Engineer: The target is a ChrR Cupin-like domain protein from Gammaproteobacteria.

Target sequence: MIIPFMKENIKWSKTPFSGVEFCWLSEKTENGRTAILKFDDHAELPLHNHPGWEQIYVLEGRLQINSEIYKTNDFALIEGKTDHSILALEPSKYITISQIEGVNIIE

Starting minibinder: GKKMIEFSLFLTEKQLDEFLEAVEEYVDEAIEKYEEDPETAYEILKQIKDSVVKDENDPDSYKVELEVPEDDELAFKILAAALLLQ

Co-folded model of the target and the binder:
């Protein structure tokens, strides 16, 4: 069975993080969950970790994840329990596929 | 005046159920592990539940819309953690 999600159906949810918005592209399954994210210039997610993994593919812009800069078509696998933060160095979008299983915000 | 943070989600019924479960989980954690005032934490939970509305433009769509003061650290933490848990 194919479960489609067409780009015209994207509705941007506003998170508590200023300038960070998202849309779920898939439901949560045993194979993880897919979202698209949109970061305004200099928007960020603070340092956090989660028990499960996350895969990030950059669609456009420039994102600093920890100490590395990821641009269009760059990819990161974030293994479970790895501390990470995300900062947009310019307006950016990425897809994430994840099986997070909880989260710890580090402050 | 105080800055307000606008929070708005577009969710399916399943996604809404998962979000609310995460909110409840972090309210319990805030009380039990971080010794937050239970009355305040449960009021935030109620505020979130009361903000759920059915999206009139789509039969299987729900909206969660609320504004919280920028300096309401407990509400921010609960909402942020519940979203990142997903």

All structures here are computed, so every effect on binding is a prediction, not a measurement.

What does Phe76Trp do? The binder's Phe76, in helix 3, rests against target Pro16 and Phe17.

Analyst: The predicted effect is negative, so the starting design remains the parent, the one each variant is built on. Tryptophan keeps Pro16 but loses Phe17, suggesting that the larger ring fits less well.

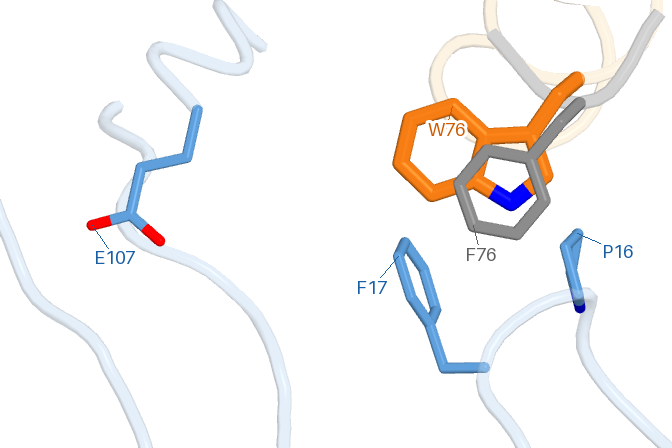
Phe76Trp, with the old side chain gray, the new one orange, and target Pro16, Phe17 and Glu107 blue. In every panel, a dashed line is a polar contact in that particular model; a bond that most other predictions lack is treated as absent in the text.

Engineer: And Phe10Met + Leu79Ala + Leu85Tyr? Phe10, in strand 1, contacts target Lys11 and Trp12. In helix 3, Leu79 grazes target Pro16, and Leu85 meets target Gly102 and Val103.

Analyst: The modelled interface deteriorates sharply. Methionine loses Trp12, tyrosine leaves Gly102 and Val103, and binder Thr12 loses its hydrogen bond to target Glu27. Any of these losses could contribute.

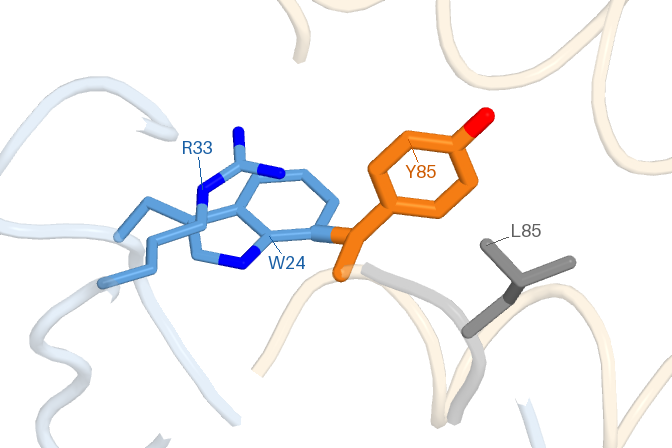
Leu85Tyr near target Trp24 and Arg33, with the old binder overlaid on the new pose.

Engineer: What about Leu79Thr alone, at that light contact with target Pro16?

Analyst: It scores below the parent. Threonine still brushes Pro16, so the contacts don't explain it. Its β-branched side chain may suit the helix poorly.

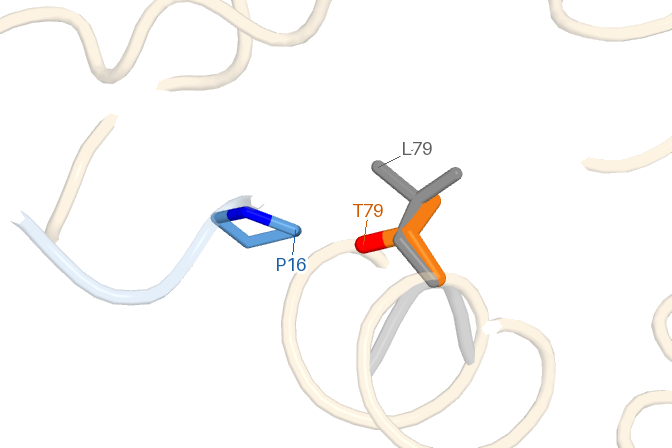
Leu79Thr beside target Pro16.

Engineer: Glu18, in helix 1, lies against target Lys28 and forms a salt bridge with target Arg33. How does Glu18Asp fare?

Analyst: It scores level with the parent, which is kept. The shorter aspartate only skims both residues, so the bridge seems dispensable.

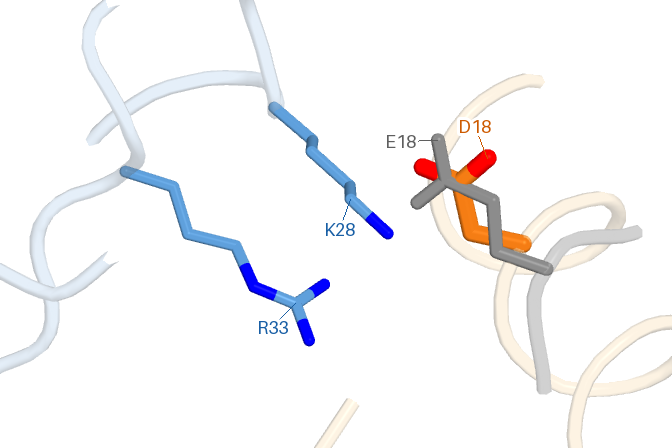
Glu18Asp with target Lys28 and Arg33.

Engineer: Take Phe7Tyr + Lys14Phe + Glu18Phe. Besides Glu18's bridge, that involves Phe7, in strand 1 against target Thr15 and Pro16, and binder Lys14, which hydrogen-bonds from helix 1 to target Lys28's backbone.

Analyst: By the model, this variant is much less likely to bind. Tyrosine keeps the old contacts, but the phenylalanines give up the hydrogen bond and salt bridge. They sit against target Glu27 and Lys28, charged neighbours that probably suit them poorly.

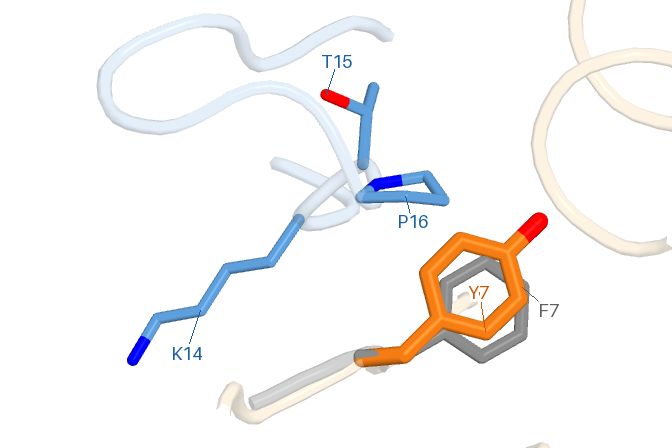
Phe7Tyr alongside target Lys14, Thr15 and Pro16.

Engineer: How about Glu18Asp + Phe76Leu + Ala80Phe? Ala80, in helix 3, shares target Phe17 with Phe76.

Analyst: It underperforms in silico. Phe80 additionally reaches target Pro46, His48 and Ile105, but Leu76 hardly meets Pro16, and Asp18 approaches the like-charged target Glu27. Those costs may outweigh the added contact.

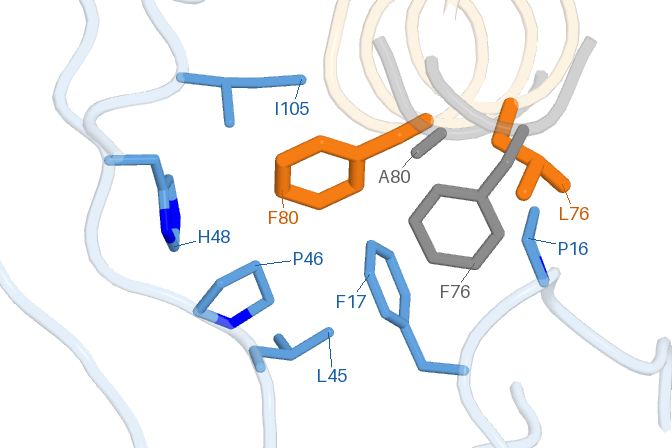
Ala80Phe and Phe76Leu among target Pro16, Phe17, Pro46, His48 and Ile105.

Engineer: What if Glu18Arg reverses the charge facing target Arg33?

Analyst: The predicted effect is negative. Arginine still contacts target Lys28 but puts a positive charge near Arg33. Since aspartate alone is tolerated, repulsion is a likelier cause than the missing bridge.

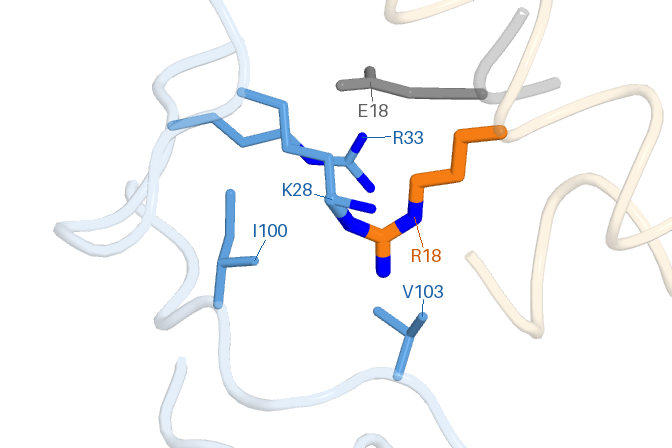
Glu18Arg with target Lys28, Arg33, Ile100 and Val103.

Engineer: The binder's terminal Gln86 hydrogen-bonds to target Arg33. What happens with Gln86Ile?

Analyst: That scores below the parent. Isoleucine leans on target Trp24 and bonds to Arg33 through its backbone, which apparently doesn't make up for losing a polar side chain.

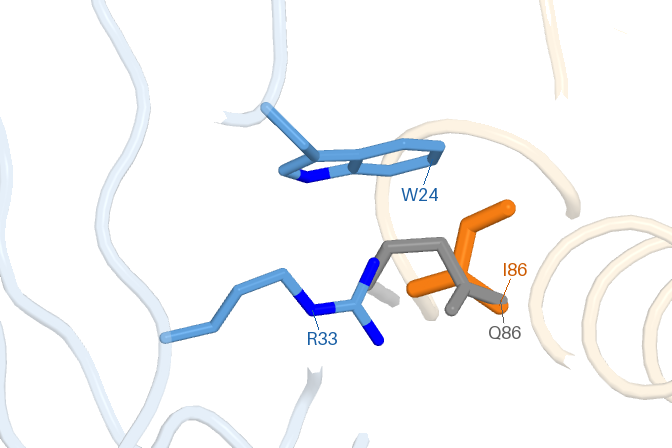
Gln86Ile near target Trp24 and Arg33.

Engineer: And Thr12Ser, where strand 1 hydrogen-bonds to target Glu27?

Analyst: The predicted effect is neutral, and Thr12 stays. Serine makes the same bond, so threonine's methyl group seems to matter little.

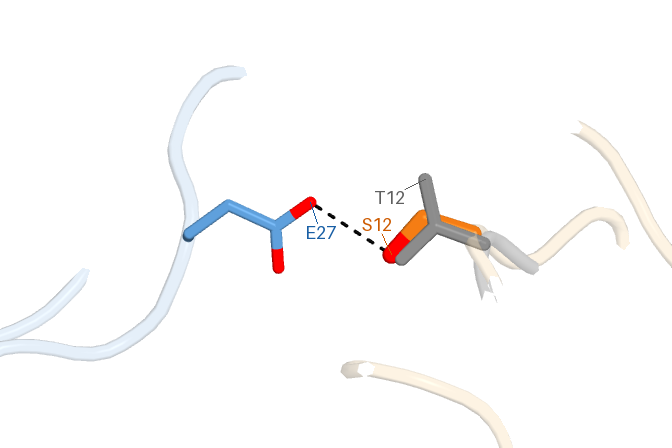
Thr12Ser facing target Glu27.

Engineer: Consider Glu6Ala + Leu11Asn + Asp55His. In strand 1, Glu6 forms a salt bridge with target Lys14 and Leu11 brushes target Trp24. Asp55, in a loop, grazes target Lys11.

Analyst: It scores far below the parent. The model cannot place the binder reliably, so there are no new contacts to read. Losing the bridge could contribute, as could making a hydrophobic strand position polar.

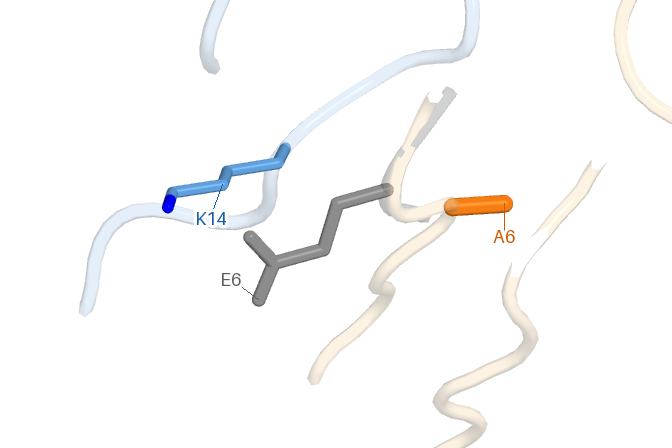
Glu6Ala near target Lys14, with the variant overlaid on the parent's pose.

Engineer: What does Glu6Arg alone do, at that same bridge?

Analyst: The modelled interface deteriorates. Arginine scarcely reaches target Lys14 and cannot pair with its charge, which suggests that the acid is useful here.

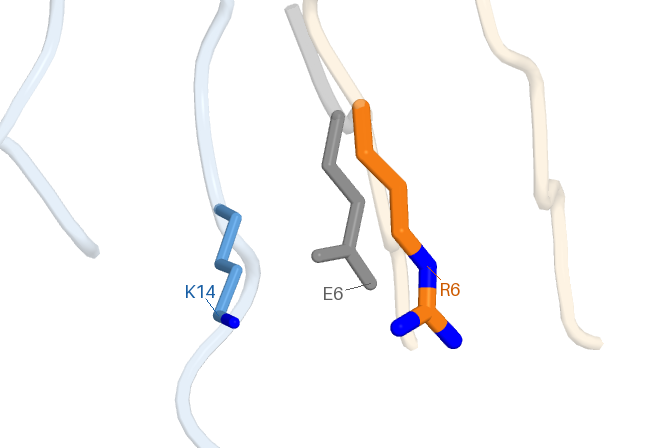
Glu6Arg beside target Lys14.

Engineer: How does Phe7Val + Phe10Tyr + Ala80Gln fare? On the target, Phe7 covers Thr15 and Pro16, Phe10 meets Lys11 and Trp12, and Ala80 touches Phe17.

Analyst: It outperforms in silico and becomes the parent. Val7 keeps Pro16, Tyr10 preserves the old ring's contacts, and Gln80 spans Pro16 and Phe17. Binder Ile5 loses Pro16 and Phe76 loses Phe17, while Leu9 and Thr12 settle against target Ser13 and Glu27. The strand may seat better, but no single change can take the credit.

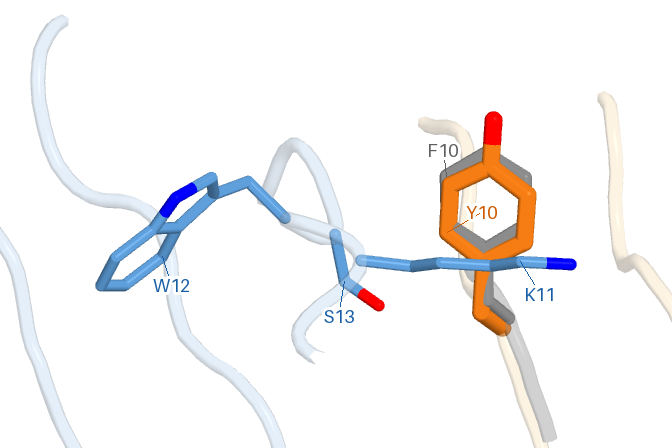
Phe10Tyr with target Lys11, Trp12 and Ser13.

Engineer: From there, what about Glu18Arg + Gln80His + Gln86Ala? Glu18 still pairs with target Arg33, Gln80 spans target Pro16 and Phe17, and Gln86 now makes only glancing contacts.

Analyst: By the model, it is less likely to bind. Arg18 pairs with target Glu27 but sits near Arg33, and Thr12 loses its hold on Glu27. His80 trades Pro16 for target Pro46, His48 and Ile105, and Ala86's backbone bonds to Arg33. The disturbed polar network may be responsible.

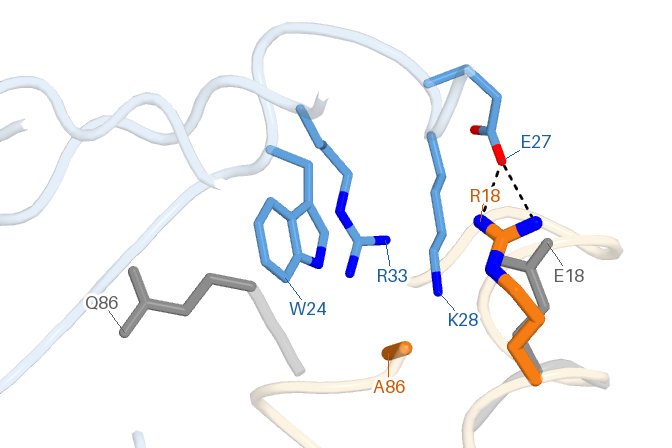
Gln86Ala and Glu18Arg near target Trp24, Glu27, Lys28 and Arg33, with the old binder overlaid on the new pose.

Engineer: Leu83, in helix 3, sits against target Pro16 and Phe22. What comes of Leu83Trp?

Analyst: It scores about the same, so leucine stays. Tryptophan adds target Thr15, Phe17, Leu37 and Leu45, but binder Leu9 loses Phe22 and Phe76 loses Pro16. The gains and losses plausibly cancel.

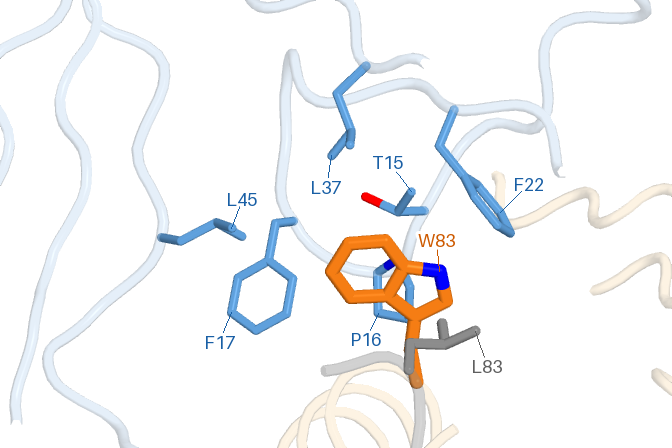
Leu83Trp among target Thr15, Pro16, Phe17, Phe22, Leu37 and Leu45.

Engineer: And Tyr10Glu + Leu79Asp + Leu84Val? Tyr10 contacts target Lys11 and Trp12, Leu79 skims target Pro16, and Leu84 nestles among target Phe17, Leu45, His48, Val103 and Ile105.

Analyst: The predicted effect is strongly negative, and no dependable binding arrangement emerges. Two new acids and a shorter residue at 84 probably remove too much nonpolar surface.

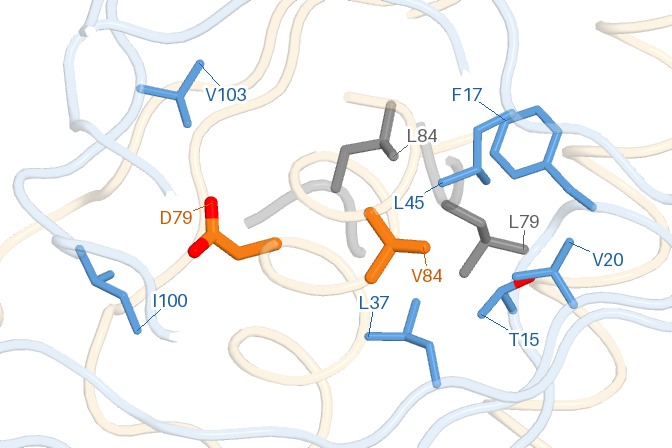
Leu84Val and Leu79Asp with target residues including Phe17, Leu45 and Val103.

Engineer: What about Ser8Phe + Glu18Gln + Leu79Lys? Ser8 pairs backbone to backbone with target Lys14, while the other two face target Arg33 and Pro16.

Analyst: This variant underperforms badly in silico, and its placement is uncertain. A bulky ring might disturb the strand pairing, or lysine might unsettle helix 3, but their effects can't be separated.

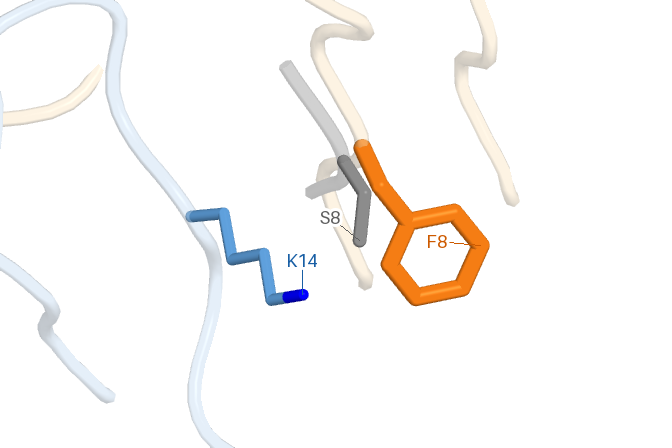
Ser8Phe near target Lys14, with the variant superimposed on the parent's pose.

Engineer: Take Val7Glu + Leu84Met + Leu85Met. Val7 touches target Pro16, Leu84 occupies the patch around target Phe17 and Leu45, and Leu85 now only brushes target Gly102, Val103 and nearby residues.

Analyst: It scores far below the parent. Glu7 keeps Pro16, Met84 loses Leu45, and Met85 closes on Gly102 and Val103. These modest shifts hardly explain the drop, though a charge against nonpolar proline may be costly.

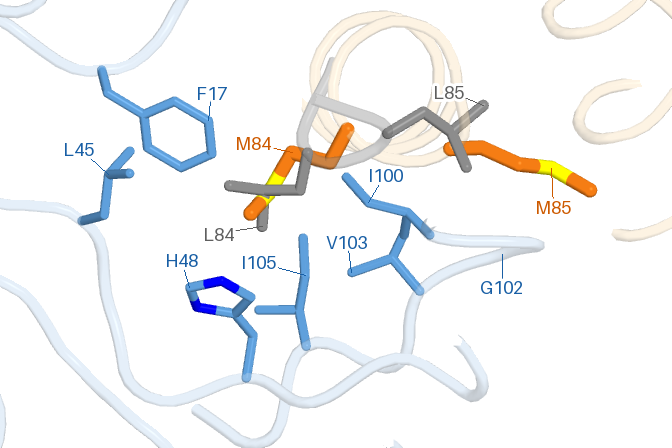
Leu84Met and Leu85Met among target Phe17, Leu45, His48, Gly102, Val103 and Ile105.

Engineer: How about Leu9Ile + Tyr10His + Gln80Asn? On the target, Leu9 contacts Ser13 and Phe22, Tyr10 covers Lys11 and Trp12, and Gln80 meets Pro16 and Phe17.

Analyst: The modelled interface deteriorates. Ile9 and Asn80 keep those partners, but His10 loses Trp12, and helix 1 loses some contact with target Glu27 and Lys28. As with methionine earlier, the missing Trp12 contact may matter.

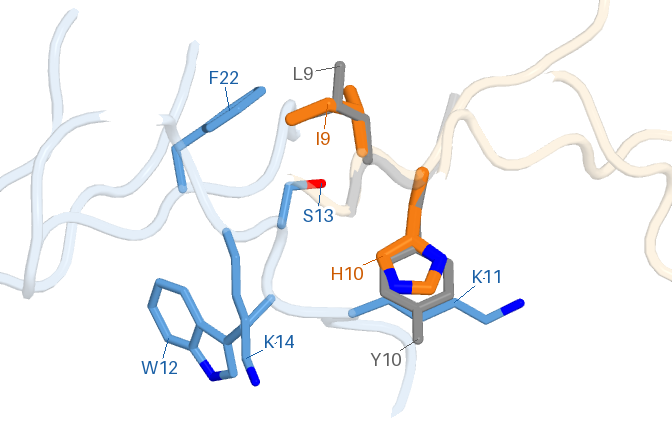
Tyr10His and Leu9Ile with target Lys11, Trp12, Ser13, Lys14 and Phe22.

Engineer: What does Leu85Ser do, given leucine's loose contact with target Gly102 and Val103?

Analyst: The predicted effect is positive, and the change is kept. Serine sits against both residues and makes a backbone-to-backbone hydrogen bond with Gly102. Binder Gln86 now contacts target Trp24 and bonds to target Arg33, while Leu83 gains target Thr15. A smaller side chain probably lets the helix end draw closer.

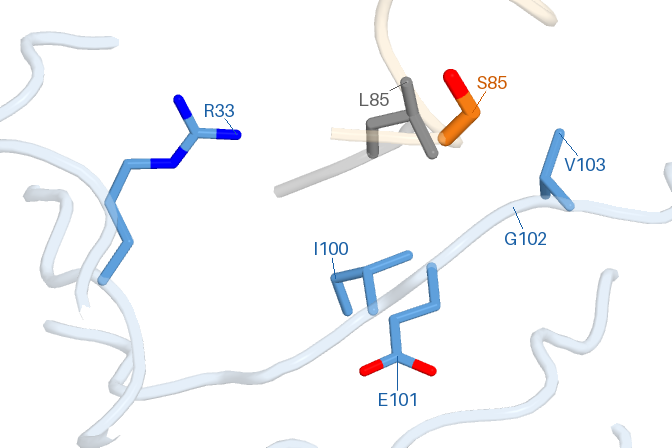
Leu85Ser beside target Arg33, Ile100, Glu101, Gly102 and Val103.

Engineer: Which design is best overall?

Analyst: The one carrying Phe7Val + Phe10Tyr + Ala80Gln + Leu85Ser. It scores far above the start, and its interface is predicted with confidence.

Its sequence is: GKKMIEVSLYLTEKQLDEFLEAVEEYVDEAIEKYEEDPETAYEILKQIKDSVVKDENDPDSYKVELEVPEDDELAFKILQAALLSQ

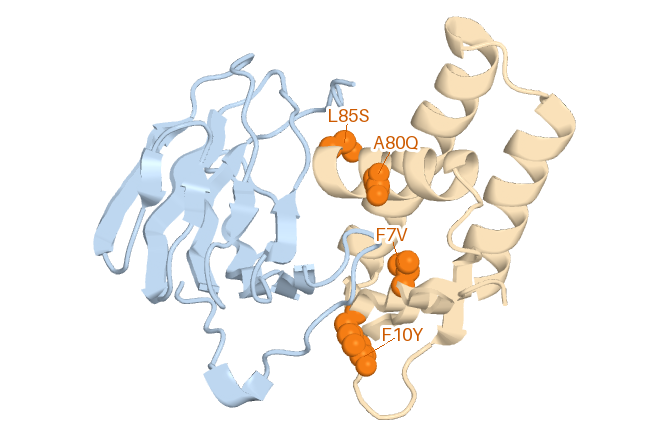
The whole final complex, with the target pale blue, the binder pale orange, and side chains that differ from the start as orange spheres.

Engineer: What does this target want from a binder?

Analyst: The predictions favor a strand whose backbone bonds to target Ser13 and Lys14, with an acid at binder position 6, nonpolar residues at 7 and 9, and tyrosine or phenylalanine at 10 against target Trp12. A hydroxyl at 12 and glutamine at 15 engage target Glu27, and either acid serves at 18.

In helix 3, they favor Phe76, Gln80, Leu83 and Leu84 over the patch around target Pro16, Phe17 and Phe22, followed by a small serine at 85 against target Gly102 and a polar Gln86 for target Arg33.

They disfavor arginine at 6 or 18, tryptophan at 76 and threonine at 79. Combined changes also argue, less directly, against charges at 7, 10 or 79. Extra contact alone is not enough, since the larger ring at 83 touches more of the target with no predicted gain.